# Reshaping a nanobody against a helix-turn-helix protein

Our target is a sigma factor-like helix-turn-helix DNA-binding protein from Flavobacteriaceae, or possibly one domain of it. The site we are looking at is mostly helical, with two short stretches of loop running through it.

Here is the target sequence: MKTYSYDVPQDIFIRYQKAFEQVLDARHYEILRLRVEDGLGFSEIAKLYGLSTEYIRQCAELTFETLEQTGYVGKRVISK

And here is our starting binder, a nanobody of 124 residues: QVKLEESGGGLVQAGGSLRLSCAASERTSRRNEMAWFRQAPGAEREFVAVISGRFQNPYYADSVKGRFTISRDNAKVTVYLQMNNLKREDTAVYFCAVLGAGLRPDDPKDYDYWGQGTQVTVSS

A model of the two together, with the target as the first chain:
């Protein structure tokens, strides 16, 4: 199974959820929430928004990079 | 209440360029996604582009990708649309809009506030 390097752990999301709402744009926060709370893949989220899967992935990457730079998340899970 | 004022429209020859501006009157529009739509005579409003607030992450309709650039100045609460390589089919009234609570950027029903529009006419 693949593990995406841009995933935010559920316990981190729950702990800092209010802070994430304040620092992220609404769409980026909702993408994060849908992935963490609802377990949706990028293509499922893309259908909800009428956007491309690539754009949804890009939003998730920007979110992770922002949260990493501000100290909320660390480097990544590597799947083998 | 958010008030939106578009400007920058006009007549331009095919292959030419125009830059549209949309000034928003209130701070809450800084965090909301802002978009451009257009409406040709006899047609429905068509999504053109949307941009997020802080990340300024743009998304484009396929018909304008590579030719149009949406950008945003959050200090002035202004969104722009740079239109290059204009074609006759780009002729329309261009509207600025602020996305509300809805999730679909291409659905006009998800937008809470609209400007009055600015005319763009592309001559051949």

We number sequentially along each chain, without an antibody numbering scheme. Every structure and outcome here is a prediction, with no measured affinity behind it.

On the target, one part of the site runs from Q22 to E30, including the loop residue D25 and the helical R27 and H28. Another spans L48 to S52, and a helix beyond it presents Y55, Q58, C59, L62 and T66.

In the starting model, the binder's CDR1 reaches the target backbone through R31 and forms a salt bridge from E33 to target R27. CDR2 lies against target D25, H28 and Y55, while CDR3 meets target R27, Y49 and L51. A script chooses the substitutions, and we compare each variant with the current lead, the best design up to that point.

## 1. G102P

We begin in CDR3 with G102P, which ranks higher than the starting design. The glycine has no consistent partner, whereas proline rests against target A26, R27 and E30 and makes a backbone hydrogen bond to R27. Elsewhere, binder R31 gains contact with target A26 and binder N57 bonds to target H28, though binder L103 leaves target Y49. Proline plausibly covers surface that glycine leaves bare. We carry G102P forward.

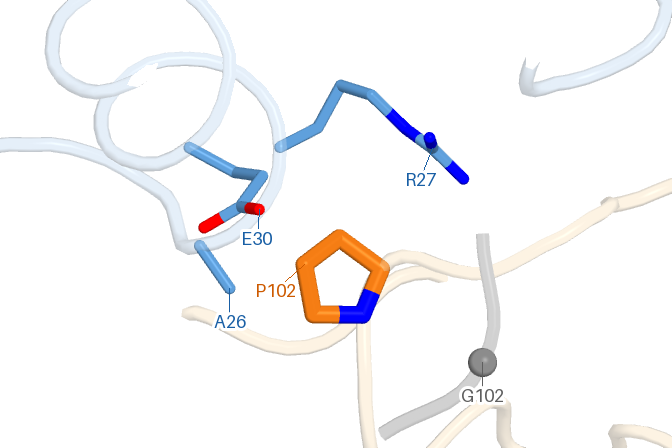
G102P is shown with the old binder laid onto the new pose, the old residue in gray, the new in orange, and target A26, R27 and E30 in blue. Each close-up shows one of several predicted models, with close polar atoms joined by dashes; the text counts only contacts that most of the models share.

## 2. P58L

P58L, in CDR2, ranks far lower than the current lead. The proline only grazes target Y55, yet with leucine the binder has no reliable placement. So slight a contact hardly explains the result. Proline restricts the backbone, so it may be holding its neighbors in position.

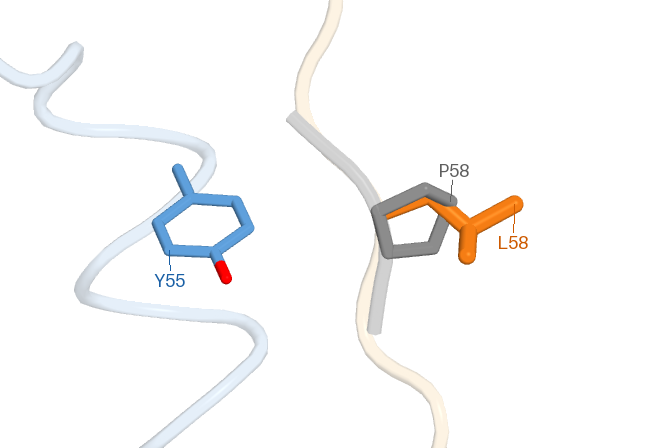
P58L is shown beside target Y55.

## 3. G53S

With G53S, also in CDR2, the variant ranks far lower. The glycine backbone hydrogen-bonds to target D25, and the serine version yields no trustworthy complex. Serine could in principle make the same bond, so we might suspect a lack of room, or a backbone shape that favors glycine.

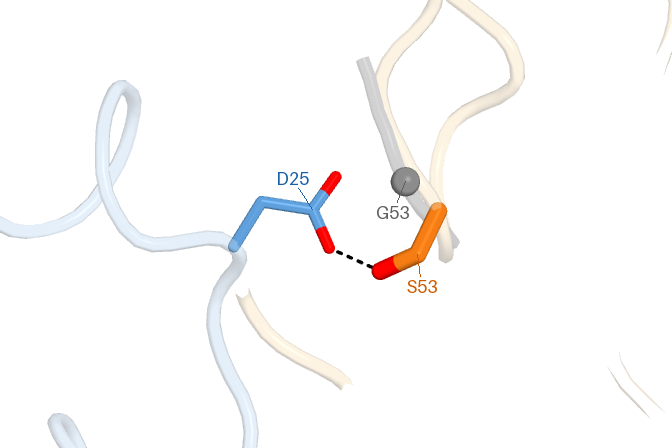
G53S appears with target D25.

## 4. R31A/F55Q/L103I/R104P

Now take R31A/F55Q/L103I/R104P, spread over all three CDRs. It ranks lower. In the current lead, binder R31 and R104 hydrogen-bond to the target backbone, F55 nestles among target L24, D25, H28 and T66, and the L103 backbone bonds to target R27. The variant's pose is uncertain. Removing the arginines or making position 55 polar could each matter, but we cannot separate their effects.

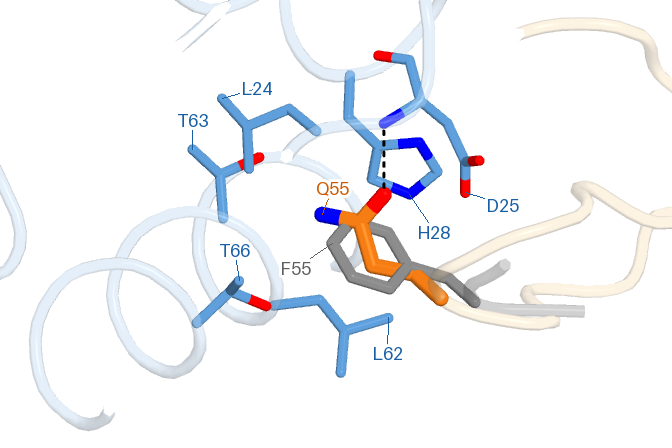
F55Q is shown among target L24, D25, H28, L62, T63 and T66.

## 5. E33D

The CDR1 substitution E33D ranks far lower. Glutamate lies against target R27 and forms a salt bridge with it, while aspartate leaves us without a dependable pose. Both carry a negative charge, but aspartate is one methylene shorter. The likely lesson is that the charge needs enough reach to meet this arginine.

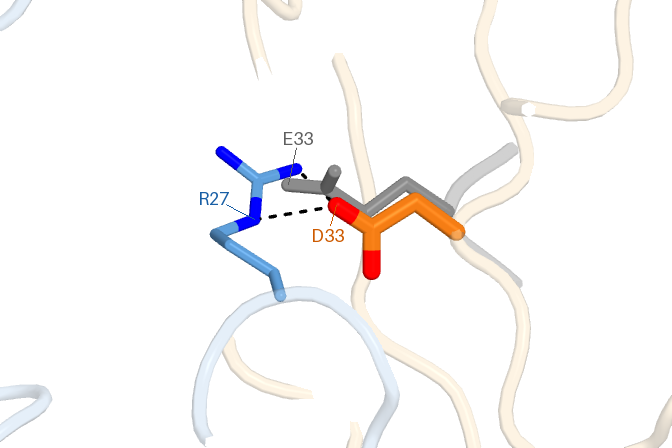
E33D is drawn next to target R27.

## 6. P102V

Back in CDR3, P102V ranks about level with the current lead. Valine covers target A26, R27 and E30 as proline does, and adds target Y49, but lacks the backbone hydrogen bond to R27. This suggests that compact nonpolar bulk matters more here than the proline ring itself. We keep P102.

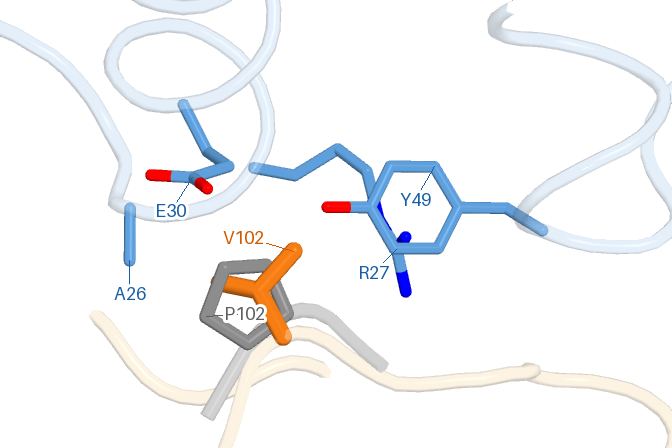
P102V is shown with target A26, R27, E30 and Y49.

## 7. F55Y

What about F55Y in the binder's CDR2? It ranks lower. Phenylalanine sits against target L24, D25, H28 and T66, with its backbone bonded to D25, and the tyrosine variant cannot be placed with confidence. The only addition is a hydroxyl, which may crowd this patch or be costly to bury without a partner.

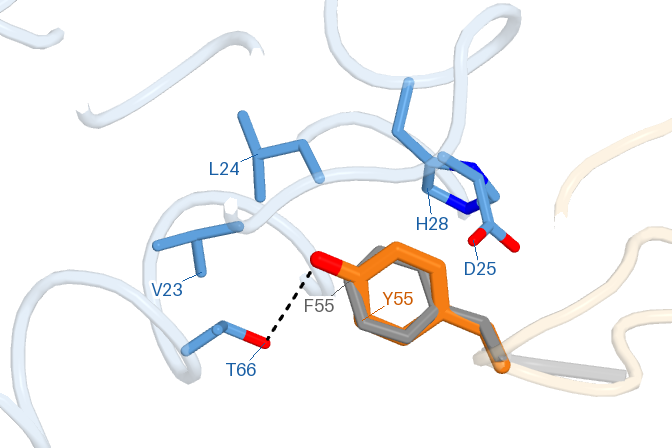
Binder F55Y appears among target V23, L24, D25, H28 and T66.

## 8. N57Q

N57Q, a little further along CDR2, ranks far higher. Like asparagine, glutamine hydrogen-bonds to target H28, lies against target Y55 and bonds to that tyrosine through its backbone. Its packing shifts from target H28 to C59, while binder R31 stops leaning on target D25. The extra methylene may let the amide bond more comfortably while reaching along the helix, although the contact changes are modest for so large a gain. N57Q joins G102P in the current lead.

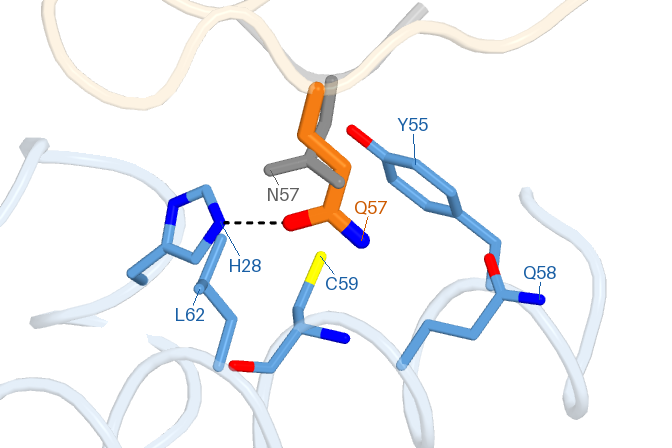
N57Q is shown with target H28, Y55, Q58, C59 and L62.

## 9. K109S

K109S, in CDR3, leaves the ranking essentially unchanged. Neither lysine nor serine has a lasting contact with the target. Binder R104 does lose its hydrogen bonds to the backbone of target K47 and L48, apparently at little cost. The current lead retains K109.

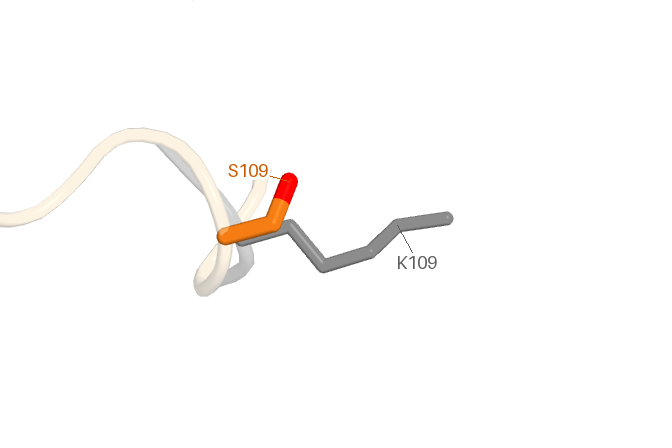
K109S is shown with no target residue near enough to draw.

## 10. Q57Y/P58K/L103M/R104T

The combination Q57Y/P58K/L103M/R104T ranks far lower. In CDR2, it replaces the glutamine that engages target H28, Y55 and C59, along with the adjacent proline. In CDR3, it changes the residues meeting target R27 and K47 through Y49. No convincing pose emerges. Losing P58 is a reasonable suspect, given P58L, but any of the four substitutions could contribute.

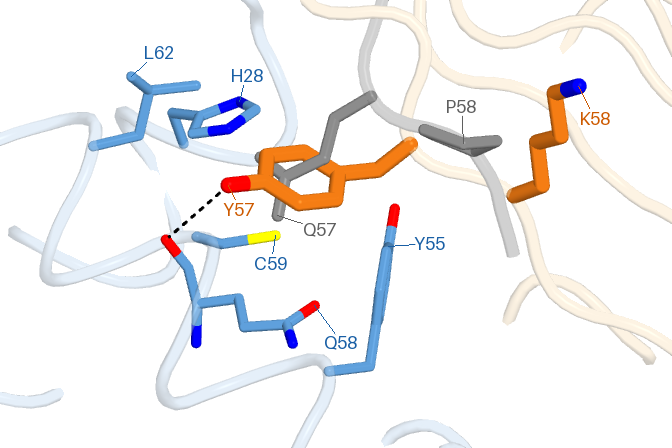
Q57Y/P58K is drawn with target H28, Y55, Q58, C59 and L62.

## 11. L99V

Near the start of CDR3, L99V ranks far lower. Leucine just brushes target R27, and valine makes no persistent contact. Binder P102 loses its backbone bond to R27 and binder P105 no longer rests on it, while binder Q57 gains packing against target H28. Leucine may therefore brace the loop around R27. The lost bond alone is an unlikely explanation, since P102V does without it.

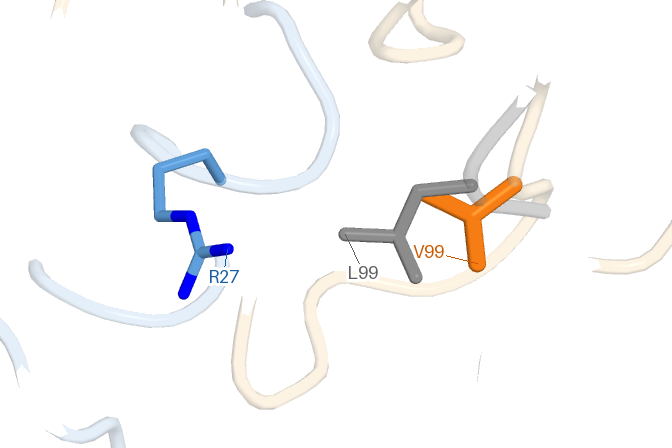
L99V appears beside target R27.

## 12. R104M

The variant carrying R104M in CDR3 ranks lower. Methionine preserves the contact with target Y49, but its side chain cannot donate arginine's hydrogen bonds to the backbone of target K47 and L48. It is tempting to blame those bonds, but remember that they also vanish with K109S, where the ranking holds. The contacts do not fully explain this drop.

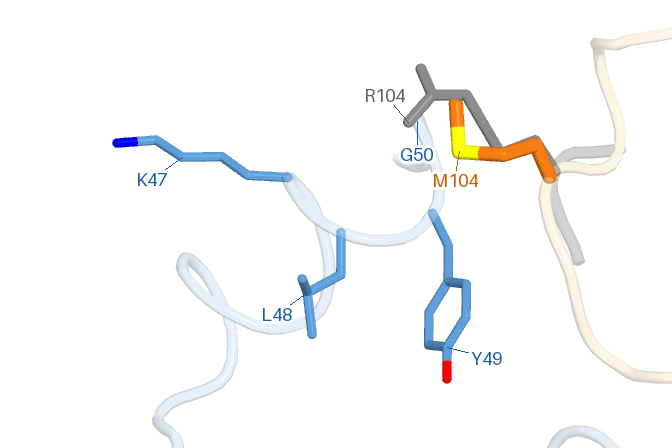
R104M is shown alongside target K47, L48, Y49 and G50.

## 13. G53K/F55E/P102Q/P105I

Next comes G53K/F55E/P102Q/P105I, which ranks far lower. In the current lead, binder G53 and F55 make backbone bonds to target D25, both prolines contact target R27, and P105 also meets target L51. We have no reliable arrangement for the variant. Lysine may crowd position 53, and glutamate may be repelled by D25, but neither effect is isolated.

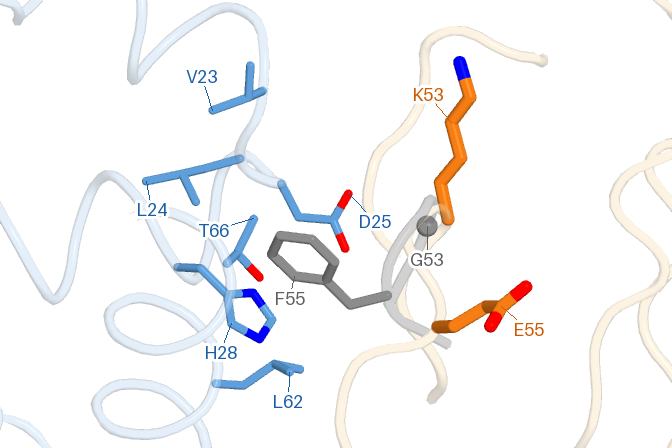
G53K/F55E is shown on the earlier design's pose, with target V23, L24, D25, H28, L62 and T66.

## 14. G53K/L103W/P105W/D106Q

Together, G53K/L103W/P105W/D106Q give a variant that ranks far lower. Beforehand, binder G53 bonds to target D25, L103 and P105 engage target R27, and D106 skims target G50. Afterward, the binder's position is unresolved. Two tryptophans may be too bulky for this part of CDR3, and losing the glycine is also suspect. We cannot judge the substitutions individually.

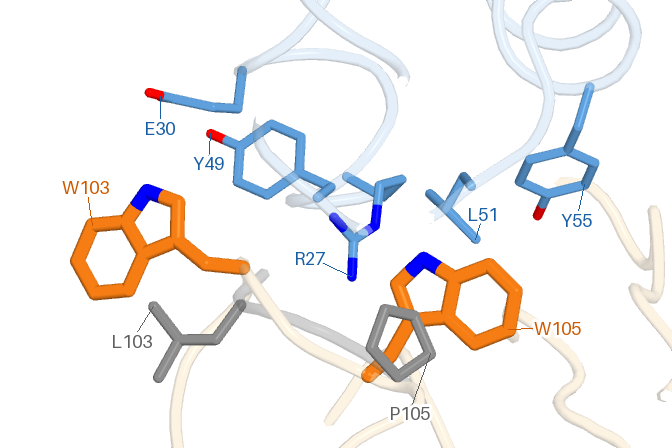
L103W/P105W is laid onto the earlier design's pose, near target R27, E30, Y49, L51 and Y55.

## 15. Y59A

In CDR2, Y59A ranks far lower. The binder's tyrosine lies across target L51 and Y55 and hydrogen-bonds to the backbone of target S52. Alanine retains only the Y55 contact, and the binder's own S52 also loses a hydrogen bond to target D25. Tyrosine seems to suit this spot by offering both a broad ring and a polar tip.

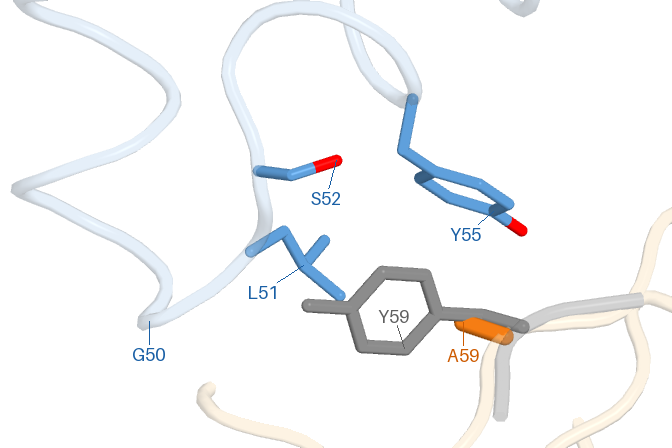
Y59A is drawn with target G50, L51, S52 and Y55.

## 16. G53T

G53T ranks far lower than the current lead. Where glycine makes its backbone bond to target D25, threonine gives no credible docked structure. Serine and threonine have now each fared poorly alone, which strengthens the inference that this part of CDR2 needs glycine's small size or backbone freedom.

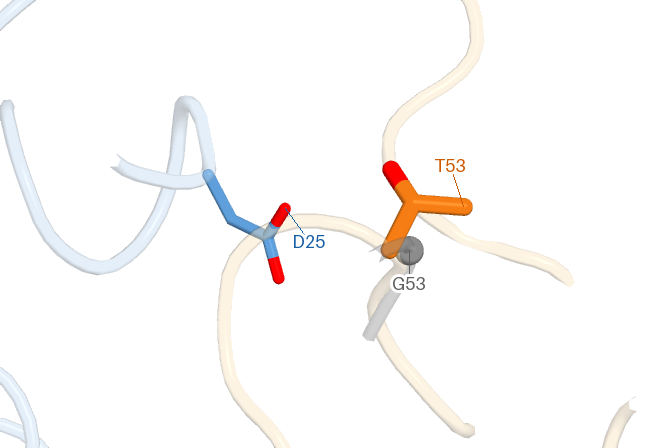
G53T is placed on the earlier design's pose, beside target D25.

## 17. S29F/F55L/A101K/D106Q

With S29F/F55L/A101K/D106Q, the variant ranks higher. Binder positions 29 in CDR1 and 101 in CDR3 have no sustained target contact before or after. L55 keeps the backbone bond to target D25 and the packing against D25, H28 and L62, giving up L24 and T66. Q106 hydrogen-bonds to the backbone of target G50, which aspartate scarcely reaches, and binder S52 gains packing against target D25. The new bond and a still nonpolar position 55 may help, but no substitution can take the credit alone. All four are carried forward.

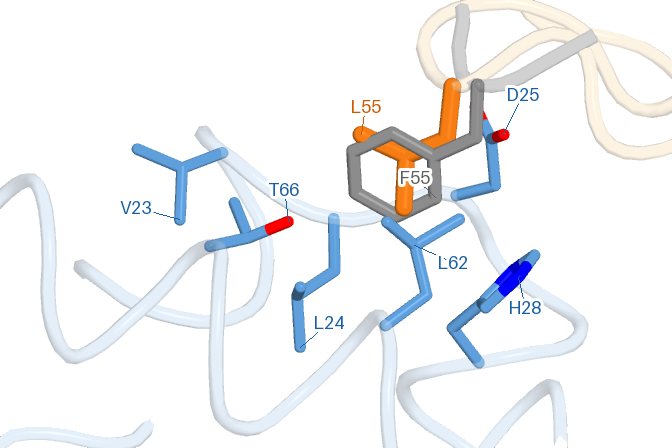
F55L appears among target V23, L24, D25, H28, L62 and T66.

## The resulting design

The best design overall carries S29F/F55L/N57Q/A101K/G102P/D106Q. It ranks far higher than the start, and its interface is predicted with confidence.

Here is its sequence: QVKLEESGGGLVQAGGSLRLSCAASERTFRRNEMAWFRQAPGAEREFVAVISGRLQQPYYADSVKGRFTISRDNAKVTVYLQMNNLKREDTAVYFCAVLGKPLRPQDPKDYDYWGQGTQVTVSS

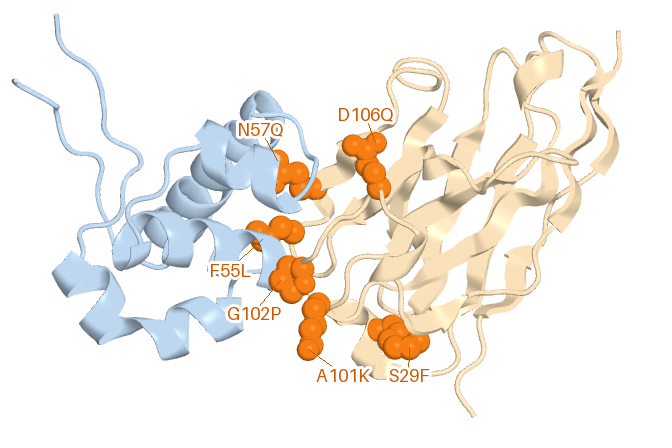
The whole final complex has the target in pale blue and the binder in pale orange, with side chains that differ from the start as orange spheres.

## What this target wants from a binder

So what do the predictions favor? Around target D25, they favor a CDR2 that offers backbone hydrogen bonds from positions 53 to 55, with glycine at 53 and a nonpolar phenylalanine or leucine at 55. Toward target H28 and Y55, they prefer glutamine at binder position 57, followed by proline at 58 and a tyrosine at 59 that reaches target L51 and S52.

Around target R27, they favor the reach of binder E33, a compact proline or valine at 102, and L99, probably as support. The final model also has the binder's L103 backbone and P105 against that arginine, and Q106 bonded to target G50. Arginine is preferred to methionine at binder position 104, although only its packing against target Y49 remains in that model.

For predicted binding, avoid adding a side chain at binder position 53, adding a hydroxyl to the ring at 55, replacing the proline at 58, or shortening residues 33, 59 and 99. And treat lightly contacting residues with care, because they may shape the loops that carry the interface.